# Shaping a minibinder against a tRNA/rRNA methyltransferase

The binder covers an exposed β-strand edge on a tRNA/rRNA methyltransferase, along with neighboring aromatic side chains and charged loops. This 93-residue minibinder pairs its third strand with that edge and lays its first helix alongside. All structures and effects on binding described here are computed, not measured.

Target sequence: MQTDNLEQGFFGIGIQNGKTPENLGVLWRSAQNMGASFIYTIGNRYSKQACDTHKAVGAMPYFHYETFEDFYAHLPKGAMLVGVELNESAEHLEDFKHPRRCVYLLGAEDHGLSNQAIDKAHYLVKFKSTLSLNVSVAGSIVMYDRGMKTEFST

Starting binder sequence: DENRAVFVFEFPEVTFKVYAERLNDDDDEEEIDYDISFELIKGDPDISFDKVALIARAIQKILRAALTNVKDPGEVAANQDRYQRLAEEVVAQ

In silico complex, binder last:
């Protein structure tokens, strides 16, 4: 039964195997401002000393998963996994219709998403430009693109 | 650790391990604040994550209020049953 209005949608965003806590901090602020329901990490739990360079920690919860398997097992039901990855099968972000309920996954700056993550993602998106991918910038662009589009794929 | 407290919040389909860690002081700060983070240590794969996120937000609100300007987070952790019940009340709304 899908009679309810889901105009606002639902999304979370996170980083797999990130190594730079400052990137999580920047992404966190951006995600909070753009209405994410949660932020997360897979693999490396970030040190509080580096992630918390600002006192403006909002109500958005932060989750940590030890492994991709653990994360995927707890993926929100009805939510699609959208990976950000330069891959031949990835869709260009500008042409992408975001799922109403989705979880965005960003890979580490030096080696991207794991093969397991790429294999399990329901969608992969990439940027059209040759812009160098700072993970927090990539995440912010994806979230901004979602906010500009009013129609969801599912 | 005197700067850190760990809480466990249990609900029928999900269990959270919650870390509250005291923030470092800045040059001109007089307040004591905490970072709150979550670890999902038990969860039904079928649970709606909208609900999981809602519960986590309620817990975070409760703990941030309880920890405002508290030097020893262990004192708050000693009252965990109170905060568990408050979280259950907010979720049941």
């Amino acid at each position: 039964m899908q009679t309810d209005n889901l105009e606002q949608g639902f999304f979370g965003i996170g980083i797999q195997n990130g190594k730079t806590p400052e990137n999580l901090g920047v992404l966190w602020r951006s995600a909070q401002n753009m209405g994410a329901s949660f932020i997360y990490t897979i693999g490396n739990r970030y040190s509080k000393q580096a992630c918390d360079t600002h006192k403006a920690v909002g109500a958005m919860p932060y989750f940590h998963y030890e492994t991709f398997e653990d994360f995927y097992a707890h993926l929100p039901k009805g939510a699609m996994l959208v990976g950000v990855e330069l891959n031949e099968s990835a869709e260009h972000l500008e042409d992408f219709k975001h799922p109403r309920r989705c979880v965005y996954l960003l890979g580490a700056e030096d080696h991207g998403l794991s093969n397991q993550a790429i294999d399990k993602a329901h969608y992969l998106v990439k940027f059209k430009s040759t812009l160098s991918l700072n993970v927090s910038v990539a995440g912010s662009i994806v979230m901004y693109d979602r906010g500009m589009k009013t129609e969801f794929s599912t | 650790d005197e700067n850190r407290a760990v809480f466990v919040f249990e609900f029928p389909e999900v269990t959270f391990k919650v870390y509250a860690e005291r923030l470092n002081d800045d040059d001109d700060e007089e307040e004591i604040d905490y970072d709150i983070s979550f670890e999902l240590i038990k969860g039904d794969p079928d649970i709606s994550f909208d609900k999981v996120a809602l519960i986590a937000r309620a817990i975070q609100k409760i703990l941030r209020a309880a920890l405002t300007n508290v030097k020893d987070p262990g004192e708050v952790a000693a009252n965990q049953d109170r905060y568990q019940r408050l979280a259950e009340e907010v979720v049941a709304q």

Each design is made from the best one so far, called the parent, and compared with it.

## 1. S37D/F49D/R57L

Binder Phe49, on the first helix, sits among target Phe10, Phe38, Phe63 and Pro76, while binder Ser37 and Arg57 touch target Tyr62 and Ala59, respectively. The mutations are predicted to impair binding severely, and the parent stays. No reliable complex emerges. Burying aspartate in a hydrophobic patch is a plausible cause, though the other changes may contribute.

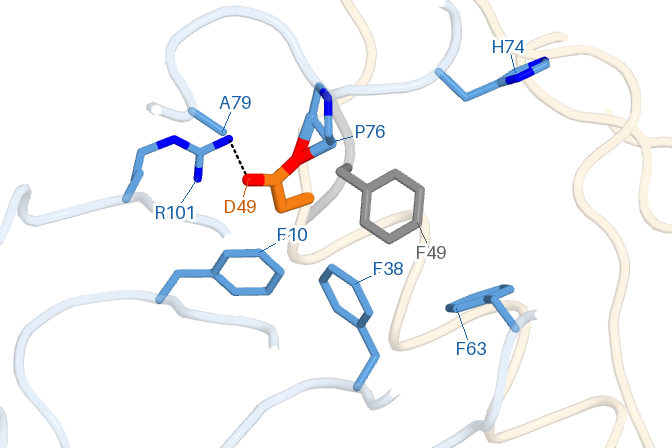
F49D near target Phe10, Phe38, Phe63 and Pro76, with the old side chain gray, the new one orange and target residues blue. Here and below, any dashes link polar atoms that lie close in one sampled model; a bond that most other predictions lack is treated as absent in the text.

## 2. F38T

Binder Phe38, on the third strand, lies against target Pro61, Tyr62 and Phe63, and its backbone hydrogen-bonds with Tyr62 and His64. Threonine comes out behind in the prediction and is dropped. Its placement is uncertain, but since threonine generally suits strands, the missing ring is the likelier problem.

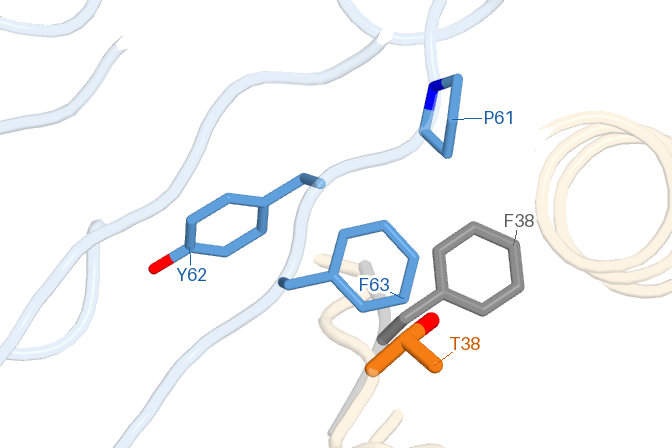
F38T beside target Pro61, Tyr62 and Phe63.

## 3. F16L/F38Y/R57W

Binder Phe16, on the second strand, joins binder Phe38 in touching target Phe63, and binder Arg57 meets target Ala59. This combination is computed to be unfavorable and is set aside. With no dependable pose, disturbed packing around target Phe63 is only a guess.

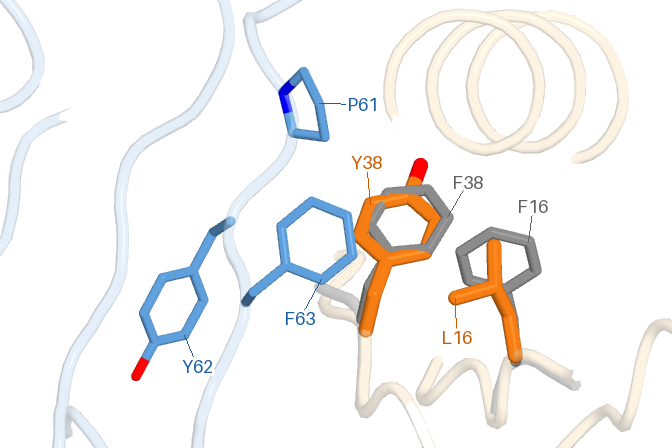
F38Y and F16L near target Pro61, Tyr62 and Phe63.

## 4. D26Y/E29Y/A56V

Binder loop residues Asp26 and Glu29 have no lasting target contact, whereas helical Ala56 nestles against target Pro61 and Phe63. The design is inferior by the score, so the parent remains. The binder cannot be placed with confidence. Valine may crowd a snug site, although the tyrosines cannot be excluded.

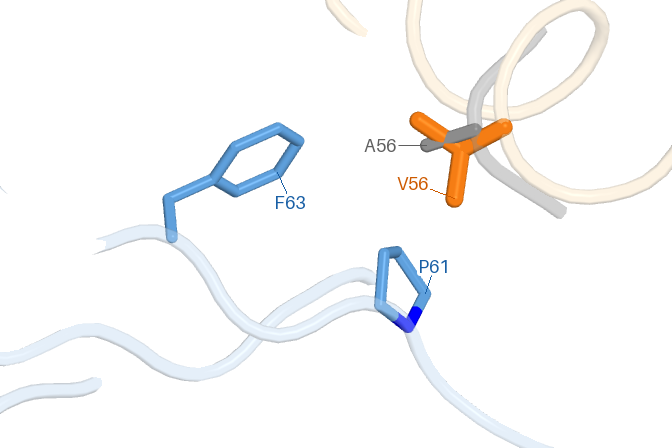
A56V facing target Pro61 and Phe63.

## 5. D26A/F38Y/R64K

Binder Phe38 gains a hydroxyl beside the target's edge strand. Binder Asp26 has no steady partner, and Arg64 only grazes target Val57 and Gly58. The set is predicted to be very damaging and is discarded. No trustworthy pose results, but both designs containing F38Y fall behind, suggesting that the hydroxyl fits poorly.

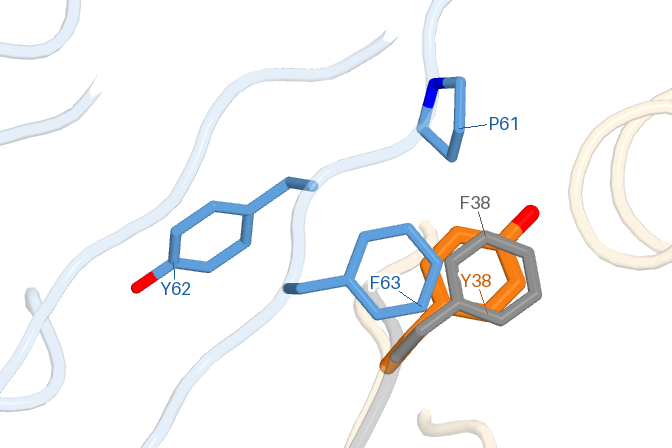
F38Y near target Pro61, Tyr62 and Phe63, with the variant laid onto the parent's pose.

## 6. P45Y

Pro45, in a binder loop, brushes target Ala73 and Lys77. Tyrosine is predicted to be tolerated, without advantage, and is not kept. The ring merely skims Lys77, apparently finding little surface to bury. Elsewhere, binder Leu23 meets target Lys48.

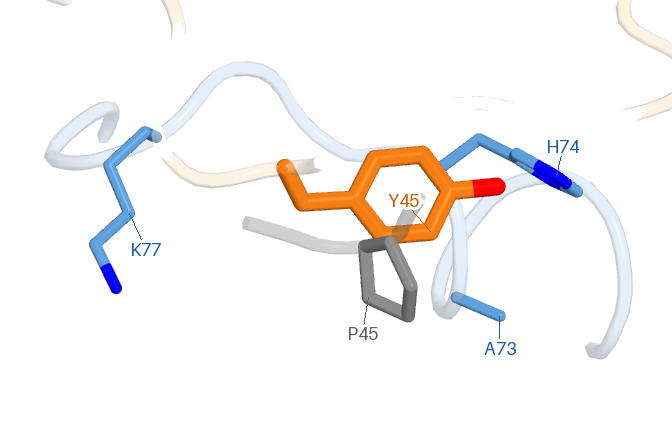
P45Y near target Ala73, His74 and Lys77.

## 7. D26L

This mutation removes the charge of binder Asp26, which makes no consistent target contact. The design comes out level in the prediction, and the parent stands. Leucine finds no partner either, probably explaining the indifference. Binder Leu23 reaches target Gln49, while binder Arg64 nears the similarly charged target Lys48.

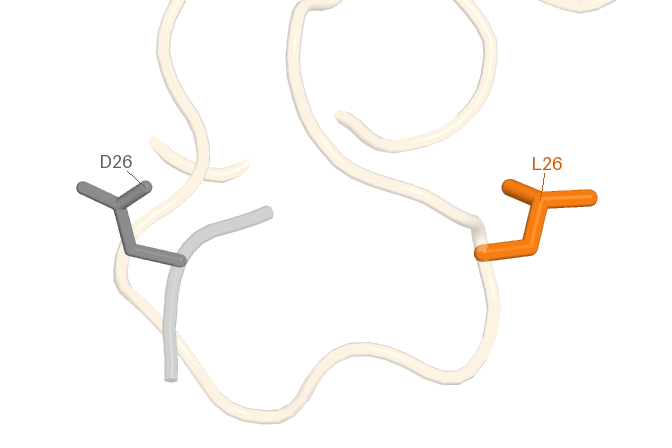
D26L, with the parent laid onto the new pose and no target residue close enough to draw.

## 8. D35F

Binder Asp35, on the third strand, rests against target Lys48. Phenylalanine is predicted to improve binding greatly, and this design becomes the parent. The ring settles against target Trp28, Tyr46 and Tyr62, and binder Asp25 forms a salt bridge with Lys48. The gain probably comes from covering an aromatic patch that a small, charged side chain serves poorly.

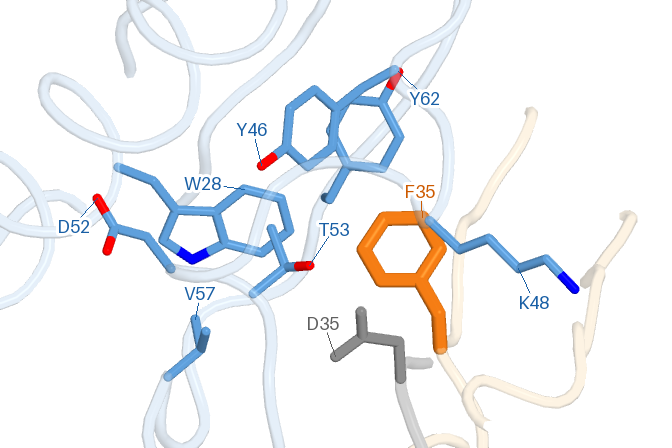
D35F among target Trp28, Tyr46, Lys48 and Tyr62.

## 9. Y19F/D46S/A53I

Binder Tyr19, on the second strand, leans on target Arg45. The binder's loop residue Asp46 and helical Ala53 only just reach target Lys77 and Ser37, respectively. The trio comes out ahead in the prediction and is carried forward.

Phe19 and Ser46 keep the old contacts, while Ile53 engages target Phe38 and Phe63. Added hydrophobic burial may help, though no mutation is isolated. Meanwhile, binder Phe16 and Asp50 lose their packing against target Phe63 and Phe10.

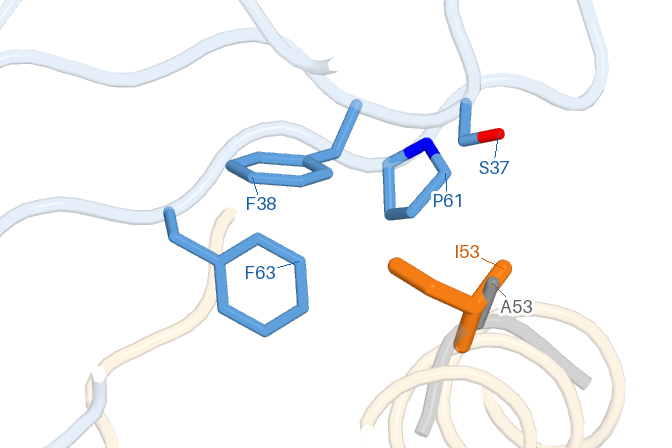
A53I near target Ser37, Phe38, Pro61 and Phe63.

## 10. D50E/V52F/I53A

On the binder's helix, Asp50 forms a salt bridge with target Arg101, Val52 touches target Phe63, and Ile53 contacts target Phe38 and Phe63. The changes are computed to be favorable, giving a new parent with alanine restored at 53.

Glu50 keeps the bridge and lies along target Phe10 and Arg101. Phe52 spans target Phe38, Phe63 and Pro76, perhaps taking over the isoleucine's role. The pose also shifts, with binder Phe16 regaining target Phe63 and Leu40 losing it, so credit belongs to the set.

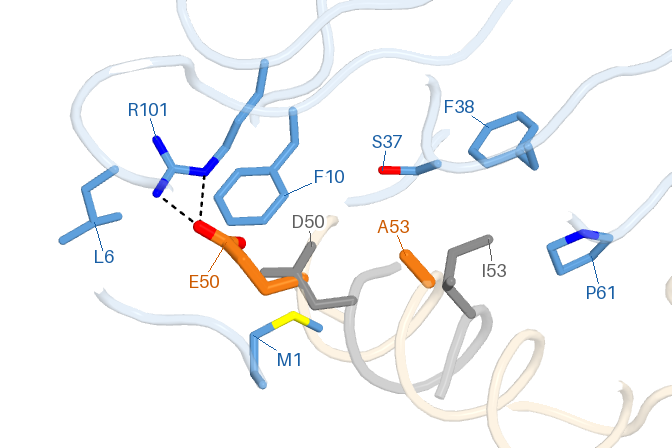
D50E and I53A near target Phe10, Ser37, Phe38 and Arg101.

## 11. E29I/S46Y/A53L

Binder Glu29 lacks a steady partner, while Ser46 and Ala53 lightly touch target Lys77 and Ser37. These mutations are predicted to impair binding and are not retained. The loop positions gain nothing. Leu53 presses against target Phe10, Ser37 and Phe38, while binder Phe49 loses target Ser37 and binder Phe52 loses target Phe38. Leucine may therefore compete with its aromatic neighbors for space.

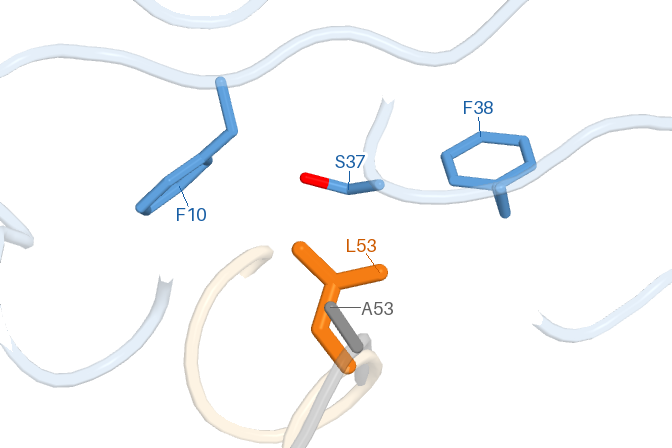
A53L against target Phe10, Ser37 and Phe38.

## 12. F35H/S46D/Q60T

Binder Phe35 now contacts target Trp28, Tyr46, Ser47, Lys48, Cys51 and Tyr62. Binder Ser46 grazes target Lys77, and helical Gln60 touches target Ala59 and Pro61 while hydrogen-bonding to the Gly58 backbone. The design is about equal by the score, leaving the parent in place.

His35 retains target Trp28, Ser47 and Tyr62, so a polar ring may substitute adequately. Thr60 keeps only Ala59, which binder Arg57 and Lys61 also reach, possibly compensating.

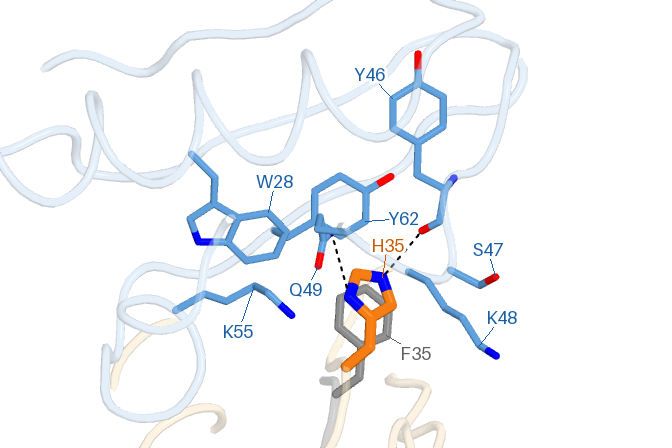
F35H among target Trp28, Tyr46, Ser47 and Tyr62.

## 13. R64S

Arg64, on the binder's first helix, lies against target Gly58. Serine is computed to be neutral and is not adopted. It scarcely reaches Gly58, suggesting that this peripheral contact contributes little.

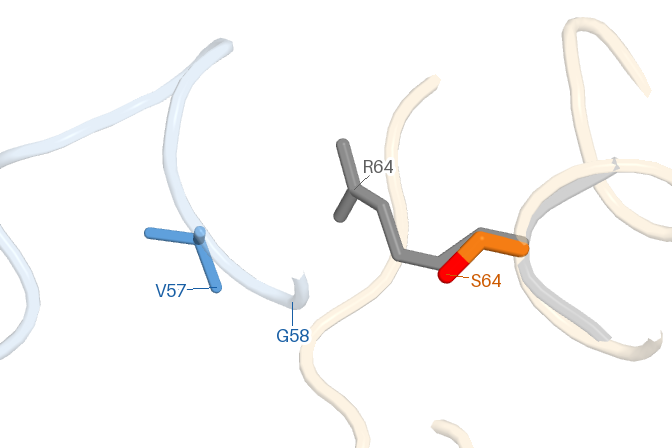
R64S beside target Val57 and Gly58.

## 14. F35L/S46D/E50D

Binder Phe35 covers the patch around target Trp28, Ser46 skims target Lys77, and Glu50 engages target Phe10 and Arg101. Predicted binding hardly changes, and the parent is kept. Leu35 holds target Trp28, Tyr46 and Ser47, while binder Asp46 and Asp50 form salt bridges with Lys77 and Arg101. An aliphatic side chain seems workable at 35, although the added bridge could mask a cost.

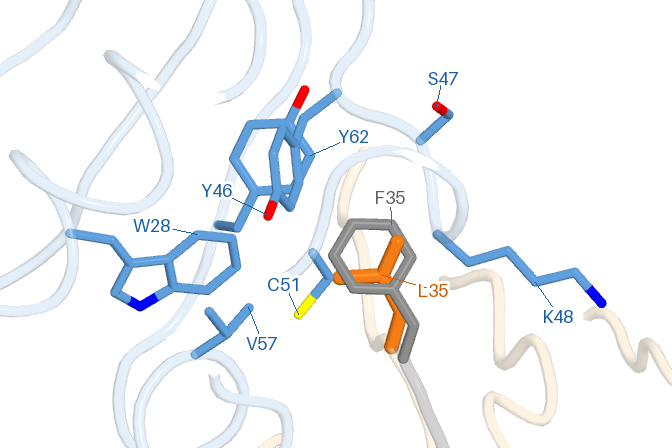
F35L among target Trp28, Tyr46, Ser47 and Tyr62.

## 15. F35T/I47M/E50F

Binder Phe35 sits by target Trp28, and Glu50 pairs with target Arg101. Binder loop residue Ile47 touches target Pro76 and shares a backbone hydrogen bond with Lys77. The design comes out far behind in the prediction and is dropped.

Thr35 has no stable contact, Met47 keeps the hydrogen bond but loses Pro76, and Phe50 touches target Phe10 without the salt bridge. Any of these losses could matter.

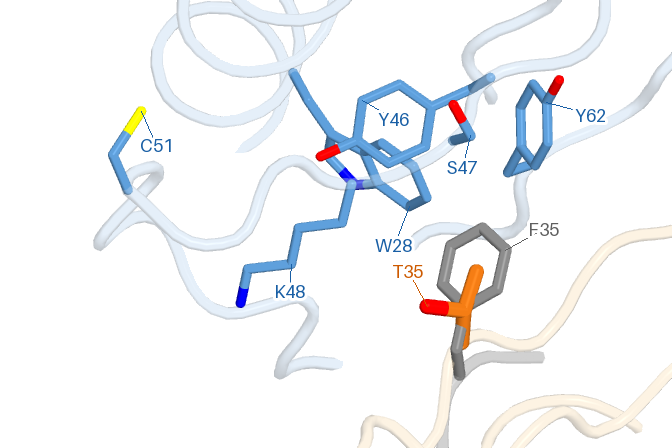
F35T near target Trp28, Tyr46 and Tyr62.

## 16. F35H/F38L/G43Y

Along the binder's third strand, Phe35 covers the target's Trp28 patch, Phe38 rests on target Pro61, Tyr62 and Phe63, and Gly43 brushes target His74. The combination is predicted to be damaging, so the parent stays.

His35 touches target Trp28, Cys51 and Tyr62, and Tyr43 meets target His74 and hydrogen-bonds to the Leu75 backbone. Leu38 preserves the strand pairing but packs only against Phe63. Because design 12 tolerates His35, suspicion falls on Leu38, without clearing Tyr43.

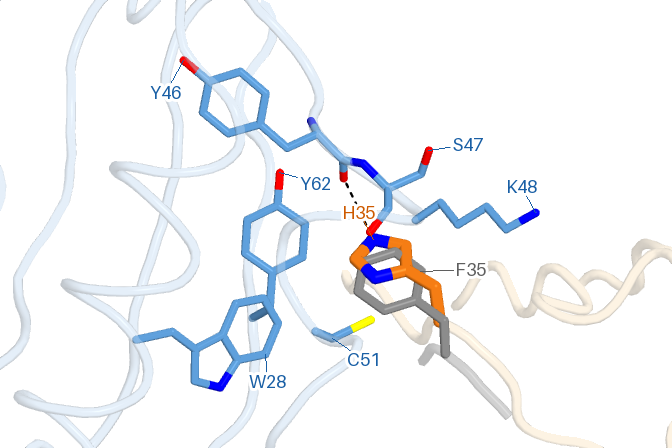
F35H near target Trp28, Cys51 and Tyr62.

## What this target wants from a binder

Design 10 is the best overall, far ahead of the start in the prediction. It carries Y19F/D35F/D46S/D50E/V52F.

Final binder sequence: DENRAVFVFEFPEVTFKVFAERLNDDDDEEEIDYFISFELIKGDPSISFEKFALIARAIQKILRAALTNVKDPGEVAANQDRYQRLAEEVVAQ

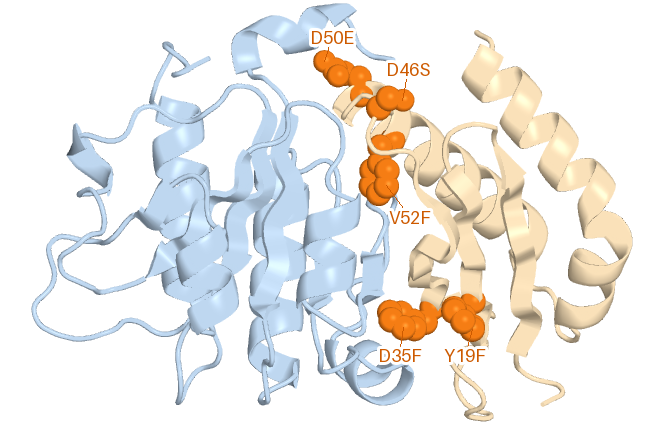
The final complex, with the target pale blue, the binder pale orange and side chains that differ from the start as orange spheres.

The predictions favor a binder strand paired with target Tyr62 and His64, bearing phenylalanine at binder positions 35 and 38. Phe35 gives the only gain traced to a single mutation, though leucine and histidine are tolerated there in combinations.

On the binder's helix, they favor Phe49 and Phe52 over the hydrophobic surface around target Phe38 and Pro76, and an acidic residue at 50 facing target Arg101. Alanine appears to suit position 56, and also 53 once Phe52 is present.

They argue against threonine at binder position 38 and, on the less certain evidence of combined mutations, against tyrosine or leucine at 38, threonine at 35, aspartate at 49 and phenylalanine at 50. Single changes at peripheral positions 26, 45 and 64 make little predicted difference.